Fitting a nanobody to a charged face of a DUF1508 domain-containing protein

The site on this DUF1508 domain-containing protein poses a problem of mixed chemistry. Acidic and basic side chains lie close together on its strands and loops, with exposed hydrophobic residues among them. A binder has to cover the greasy patches while placing polar groups where almost any charge will have both an attractive and a repulsive neighbor.

The target sequence: MPKFEVYLDRIGEYRFRLRARNGQIIAVSQGYKSKEGCMKGIESVKTNAPIARIVEIEEEHEEEAEAVT

The starting nanobody: QVQLVESGGGLVQAGGSLRLSCAASGSVFSIDIMGWYRQAPGKERELVAAINTASGNTYYADSVKGRFTISRDNAKNTVYLQMNSLKPEDTAVYYCAAHNELRDRDYWGQGTQVTVSS

Here is the predicted structure of the unmutated complex.
Amino acid sequence: MPKFEVYLDRIGEYRFRLRARNGQIIAVSQGYKSKEGCMKGIESVKTNAPIARIVEIEEEHEEEAEAVT
Amino acid sequence: QVQLVESGGGLVQAGGSLRLSCAASGSVFSIDIMGWYRQAPGKERELVAAINTASGNTYYADSVKGRFTISRDNAKNTVYLQMNSLKPEDTAVYYCAAHNELRDRDYWGQGTQVTVSS
Repeated sequence: MPKFEVYLDRIGEYRFRLRARNGQIIAVSQGYKSKEGCMKGIESVKTNAPIARIVEIEEEHEEEAEAVT
Repeated sequence: QVQLVESGGGLVQAGGSLRLSCAASGSVFSIDIMGWYRQAPGKERELVAAINTASGNTYYADSVKGRFTISRDNAKNTVYLQMNSLKPEDTAVYYCAAHNELRDRDYWGQGTQVTVSS
């Protein structure tokens, strides 16, 4: 059963993560100052994700370090 | 793989200042939180200060509020801890730490000694 998990991060901000049916974490949120904000963030994902368009963006990133590892 | 290298520790008289640096290398864009922990002899390691790498929001332990400031240079993937008005009670090994929320993984530096003499 996939689920959203709400938790406190190391600086005491709320985050959510989405776990797939196989238990893998497939998305995590930024930090929220309040639990209510975090819960609203989850609802926003649930509302927007089914209708969101997929677009590929070309930007300069610091990804070279990950590719080497 | 994230490597953290601390610098800036040393011996200072009470009331003095030190600035610690922690340079991160490797998969640095996967780091969500960076910060500083300290451990004095016979005591447990405690979180001193931390920063959310995206928002810049900070955390400080009550014992250091108003005296210590954490900051980040995103271009260099480096975090700093400016320590002012140092007290003998601040004497500890200071560890830089980083956390990846997606992988739920911590990375630690080797530690740098800070000694505050009275």

Residues are numbered sequentially along each chain, without an antibody numbering scheme. All structures and effects on binding here were computed, and none was measured.

In the starting model, the nanobody's CDR3 met the target's Y7, R10, R15, I25 and V28. From CDR2, N52 and N57 hydrogen-bonded to the target's E13, while Y59 joined I33 of CDR1 against the target's I11. Each step introduced mutations into the best design so far.

The first step combined G26S in CDR1 with E101D in CDR3. Benchmarked against the starting design, the variant ranked far lower for predicted binding. G26 had made no consistent contact, but E101 had hydrogen-bonded to the target's Y7 and formed a salt bridge with its R15, lying against both despite the nearby negative charge of its D9. The variant could not be placed reliably, and this pairing alone could not assign the blame.

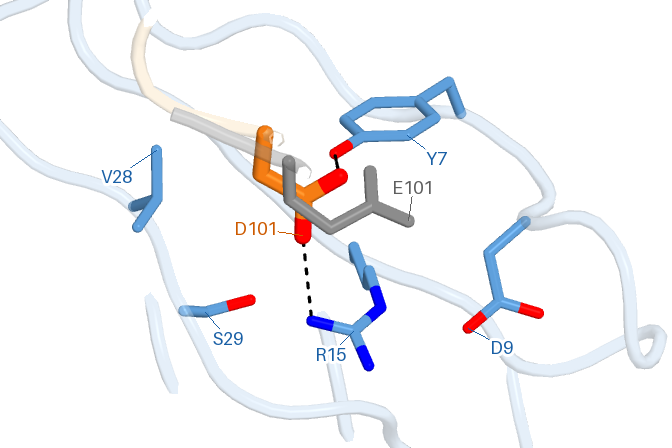
E101D near the target's Y7, D9 and R15, with the old side chain gray, the new one orange and target residues blue. Only one of the repeated predictions is pictured each time, with dashes for its possible hydrogen bonds; only those that persist from model to model count as bonds in the text.

The next step made E101D alone, and there was reason to expect much weaker binding. Again no dependable pose emerged, so this mutation was sufficient without G26S. Aspartate keeps the charge but is one methylene shorter, which suggests that the carboxylate needed glutamate's reach to engage the target's Y7 and R15.

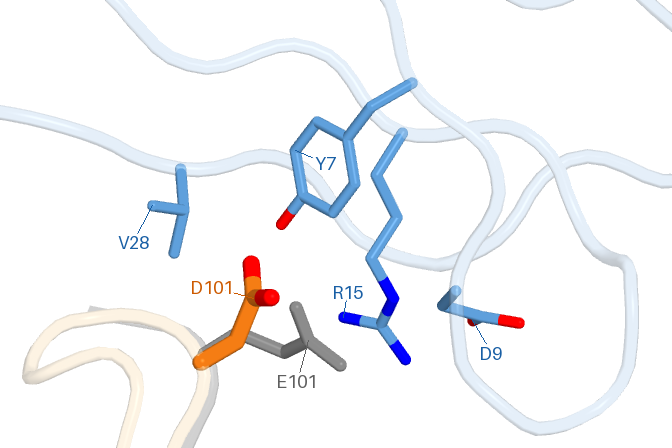
E101D overlaid on the earlier design's pose, beside the target's Y7, D9 and R15.

Taken together, F29P and I33M in CDR1 appeared to disfavor binding in the model. F29 had no regular partner on the target, whereas I33 had rested against the target's D9 and I11. The variant's placement was uncertain. Proline may have distorted the loop, or flexible methionine may have fitted less well than branched isoleucine.

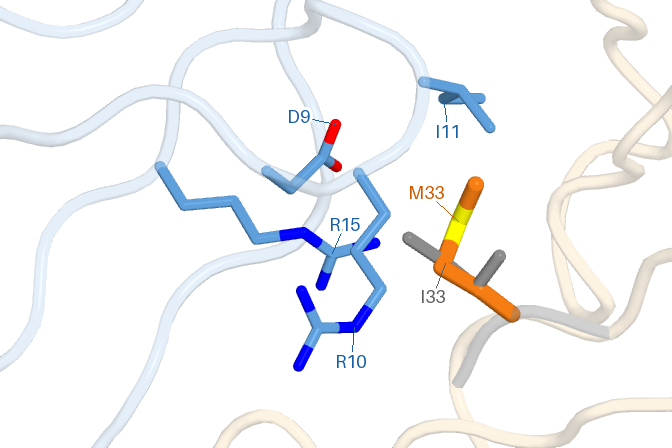
I33M overlaid on the earlier design's pose, near the target's D9, R10 and I11.

What N52I, A54P and D106Y did, basically, was sharply reduce predicted binding. In CDR2, N52 had hydrogen-bonded to the target's E13 and A54 had grazed its Q30; in CDR3, D106 had formed a salt bridge with its R10. No convincing complex was found. Isoleucine cannot supply that hydrogen bond, nor tyrosine that charge, so either loss was a plausible cause, as was proline's constraint on the backbone.

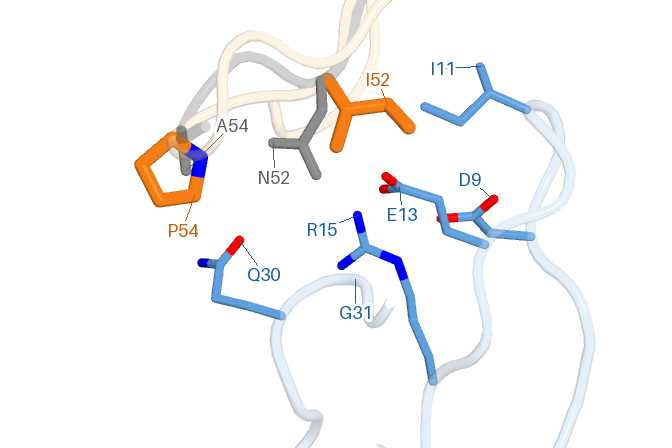
N52I and A54P overlaid on the earlier design's pose, near the target's E13, R15 and Q30.

Against the starting design, H99R in CDR3 was predicted to leave the nanobody a better binder, and it was carried forward. Histidine had hydrogen-bonded to the target's R10 and lain against it. Arginine kept the packing, lost the hydrogen bond and brought positive charge close to the target's R10 and R17, while the nanobody's I33 gained contact with R10. Arginines can stack despite their like charges, which may have helped, but the contacts did not clearly explain the gain.

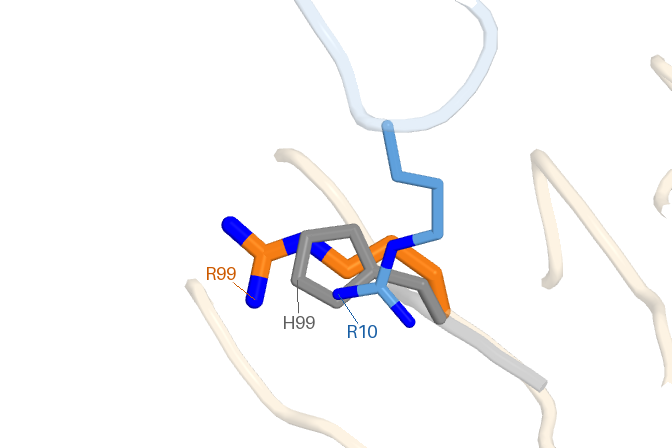
H99R beside the target's R10.

Next came I33M, N57A and R99V. Compared with the best design so far, now carrying R99, this variant ranked far lower for predicted binding and had no trustworthy pose. Alanine removed the amide with which N57 had bonded to the target's E13, and both other mutations altered side chains lying against its R10. Valine may have been too short there, though the three effects could not be separated.

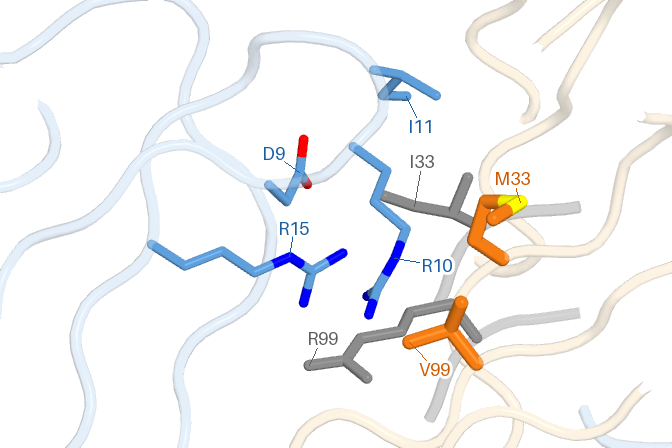
I33M and R99V near the target's D9, R10 and I11.

With L102V in CDR3, there was reason to expect weaker binding. Leucine had covered the target's I25, A27 and V28; valine retained only V28, and the pose shifted. Both residues are hydrophobic, so the likely issue was reach, with the shorter side chain unable to span the patch.

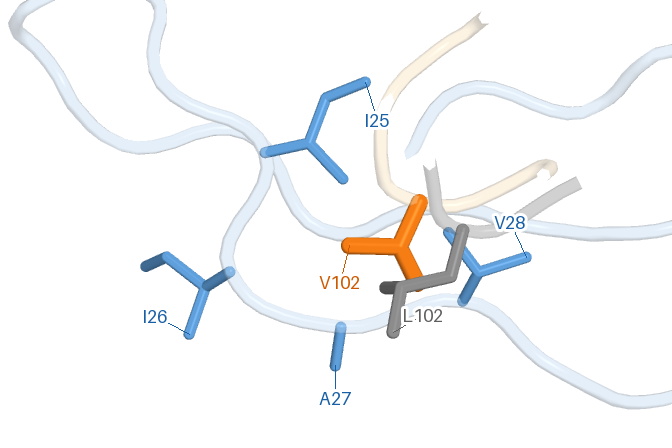
L102V against the target's I25, I26, A27 and V28.

As a pair, I33Y and L102Y appeared to disfavor predicted binding. Y33 kept the target's D9 and I11 but lost R10, and Y102 kept its I25 and V28 but lost A27. Elsewhere, the nanobody's D32, A50 and N57 gained packing with the target's R15, I11 and K33, respectively, and R99 moved away from its R17. Those changes evidently did not compensate, perhaps because the rings fitted less snugly than the aliphatic side chains.

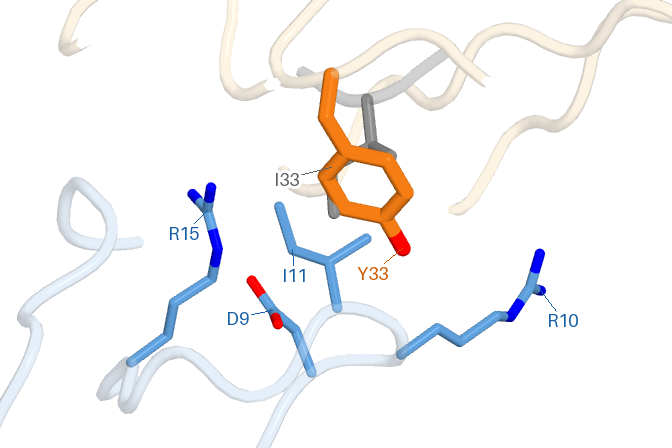
I33Y near the target's D9, R10, I11 and R15.

The combined effect of I33Y, N57S and E101N was a steep fall in predicted binding. The model could not settle on a complex. Serine shortened the side chain that had reached the target's E13, while asparagine took both length and charge from the position facing its Y7 and R15. That agreed with the E101D result, although the accompanying mutations could also have contributed.

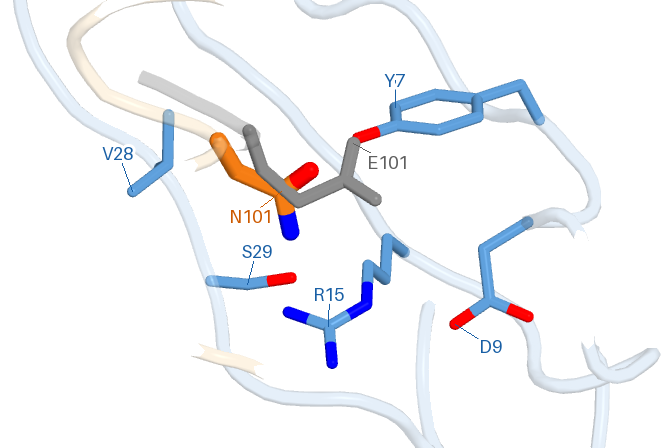
E101N near the target's Y7, D9 and R15.

A50S and N52Y, both in CDR2, were predicted to make a much poorer binder than the best design so far. A50 had only brushed the target's I11, and N52 had hydrogen-bonded to its E13. With no reliable pose to inspect, I could only infer that tyrosine was too bulky to reproduce the amide's bond, or that serine's hydroxyl sat badly beside a hydrophobic residue.

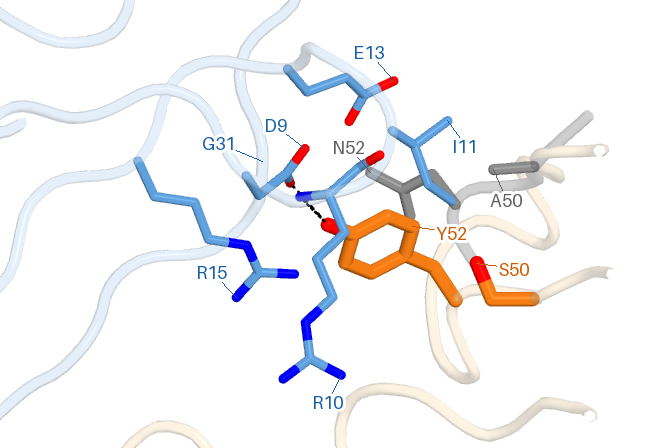
N52Y and A50S near the target's I11, E13 and R15.

The variant carrying D32I in CDR1 and D106I in CDR3 ranked far below the best design so far for predicted binding. In that design, D32 had formed a salt bridge with the target's R15, and D106 another with its R10. The variant's position was unresolved, plausibly because two arginines had lost their countercharges at once.

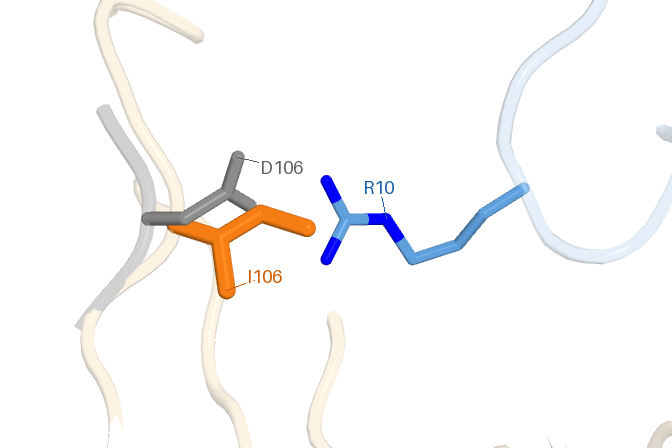
D106I overlaid on the earlier design's pose, beside the target's R10.

D32G, I33L and E101L together gave reason to expect much weaker binding. They removed two carboxylates near the target's R15, including the one bonded to its Y7, and changed the branching of the residue against its D9, R10 and I11. No credible pose resulted. Leucine offers neither a charge nor a hydrogen bond, so it probably could not stand in for E101, but its share of the loss was unknown.

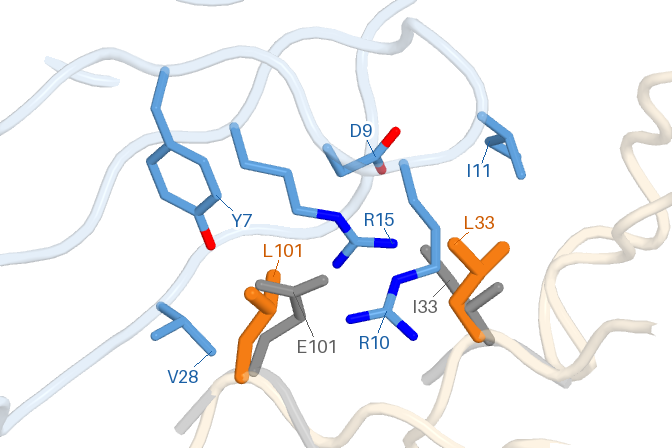
E101L and I33L overlaid on the earlier design's pose, near the target's Y7, D9, I11 and R15.

Taken together, A50G and N57R appeared to favor binding in the model, and both were kept. Where N57 had hydrogen-bonded to the target's E13, arginine formed a salt bridge, added a hydrogen bond to the backbone of its G31 and lay along its K33. G50, like alanine, only skimmed the target's I11, but the framework residue L47 now packed against that isoleucine, while I33 lost its contact with the target's R10. Arginine's length and charge offered the most obvious explanation, though glycine may have made room and neither mutation was tested alone.

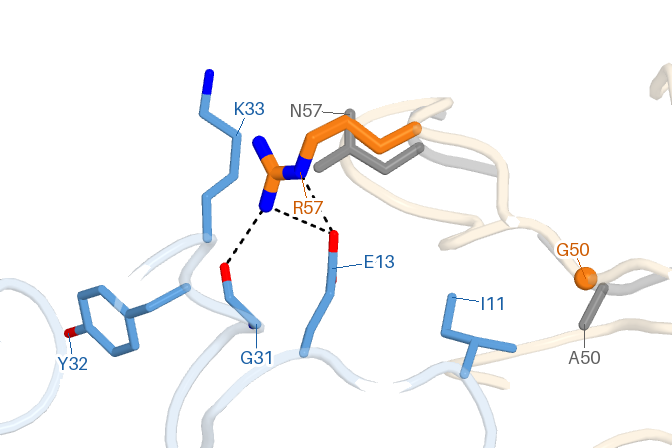
N57R and A50G near the target's I11, E13, G31 and K33.

What F29S, Y59M and N100D did, on top of that design, was boost predicted binding, and all three were carried forward. Methionine took over tyrosine's contact with the target's I11. F29 had grazed the target's E62, whereas S29 had no lasting contact, and position 100 in CDR3 had none before or after. Methionine might mold better around isoleucine, or the added negative charge might suit the target's arginines, but the contacts left the improvement unexplained.

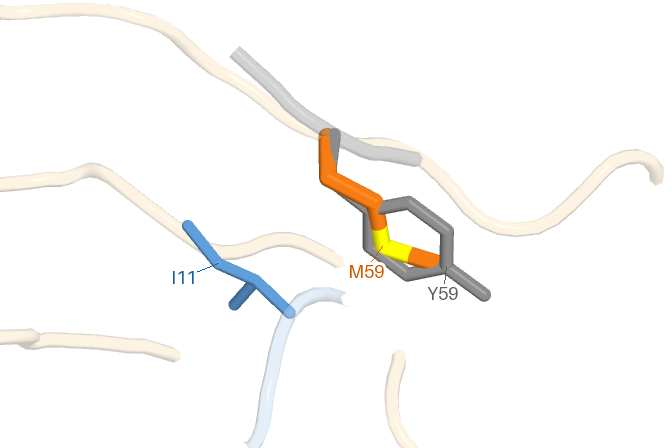
Y59M against the target's I11.

G50F, I51F and R99W were predicted to leave a much poorer binder than this new best design. F50 pressed against the target's I11, F51 remained marginal to it as isoleucine had been, and W99 still lay against the target's R10. However, the pose shifted and the nanobody's L47 lost its contact with I11. Three large rings may have crowded the interface, even though tryptophan removed the like-charge pairing at position 99.

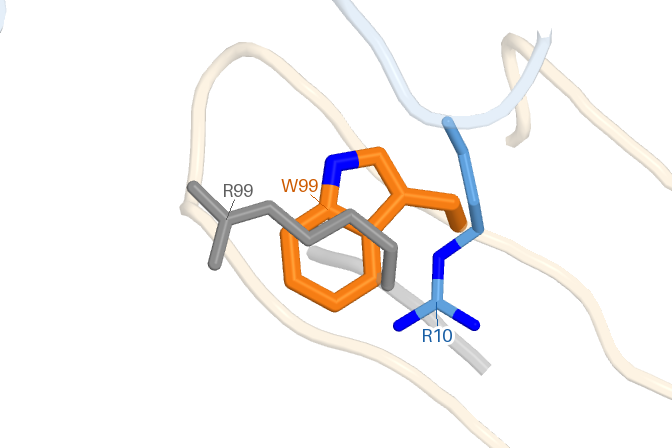
R99W beside the target's R10.

The variant with N52V, A54L and R99W ranked far lower for predicted binding than the best design so far. V52 lost the hydrogen bond to the target's E13, keeping only glancing contact with it, I11 and R15. L54 lost alanine's light touch on the target's Q30, and W99 again lay against its R10. The pose moved, and the nanobody's R57 came away from the target's K33. The missing hydrogen bond and the tryptophan were both reasonable suspects.

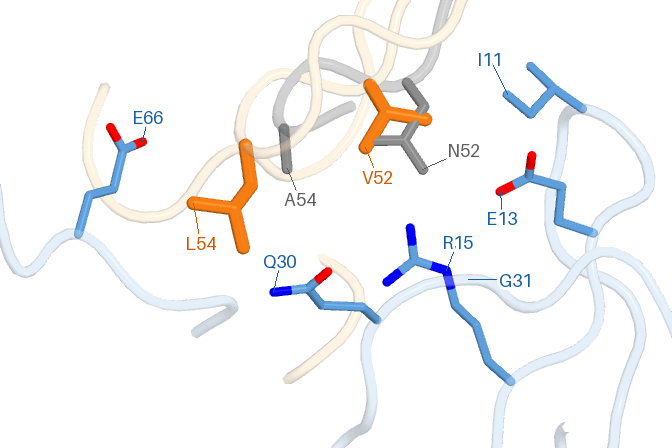
N52V and A54L near the target's I11, E13, R15 and Q30.

Taken on its own, D106M appeared to disfavor binding strongly in the model. Aspartate had formed a salt bridge with the target's R10, and with neutral methionine no secure pose was found. This isolated a position previously changed only in company. The poor results with tyrosine, isoleucine and methionine were all consistent with a need for negative charge there.

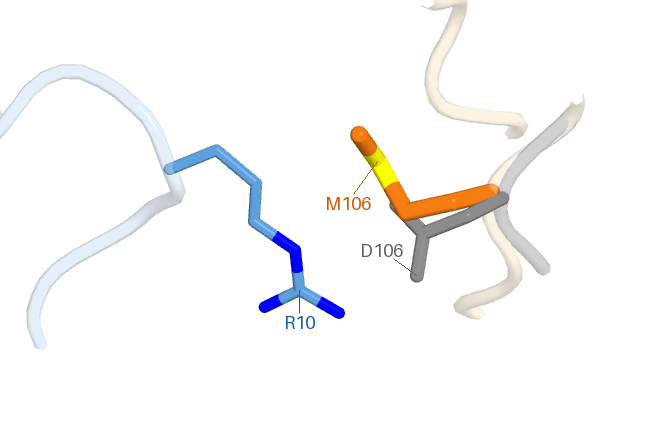
D106M overlaid on the earlier design's pose, beside the target's R10.

The best design overall carried F29S, A50G, N57R, Y59M, H99R and N100D. It ranked far above the start for predicted binding, and its interface was modelled with confidence.

Its sequence: QVQLVESGGGLVQAGGSLRLSCAASGSVSSIDIMGWYRQAPGKERELVAGINTASGRTMYADSVKGRFTISRDNAKNTVYLQMNSLKPEDTAVYYCAARDELRDRDYWGQGTQVTVSS

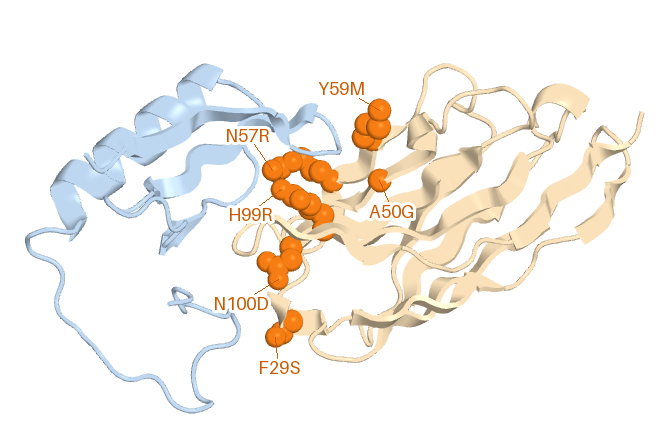
The final complex, with the target pale blue, the nanobody pale orange and side chains that differ from the start as orange spheres.

For this target, the predictions favor two well-placed carboxylates in CDR3: glutamate at 101, long enough to reach the target's Y7 and R15, and aspartate at 106 against its R10. They also favor leucine at 102 across the target's I25, A27 and V28, and arginine over histidine at 99, despite the neighboring positive charges. Single mutations supported each of these preferences.

The remaining evidence came from combinations and is less certain. It favors the small amide of N52 and the long, basic R57 at the target's E13, with the nanobody's I33, L47 and M59 around the target's I11 and a small residue at 50. The changes to avoid, by these predictions, are shortening 101 or 102, neutralizing the acids that face the target's arginines, replacing N52 with hydrophobic or bulky residues, and crowding the interface with aromatic rings.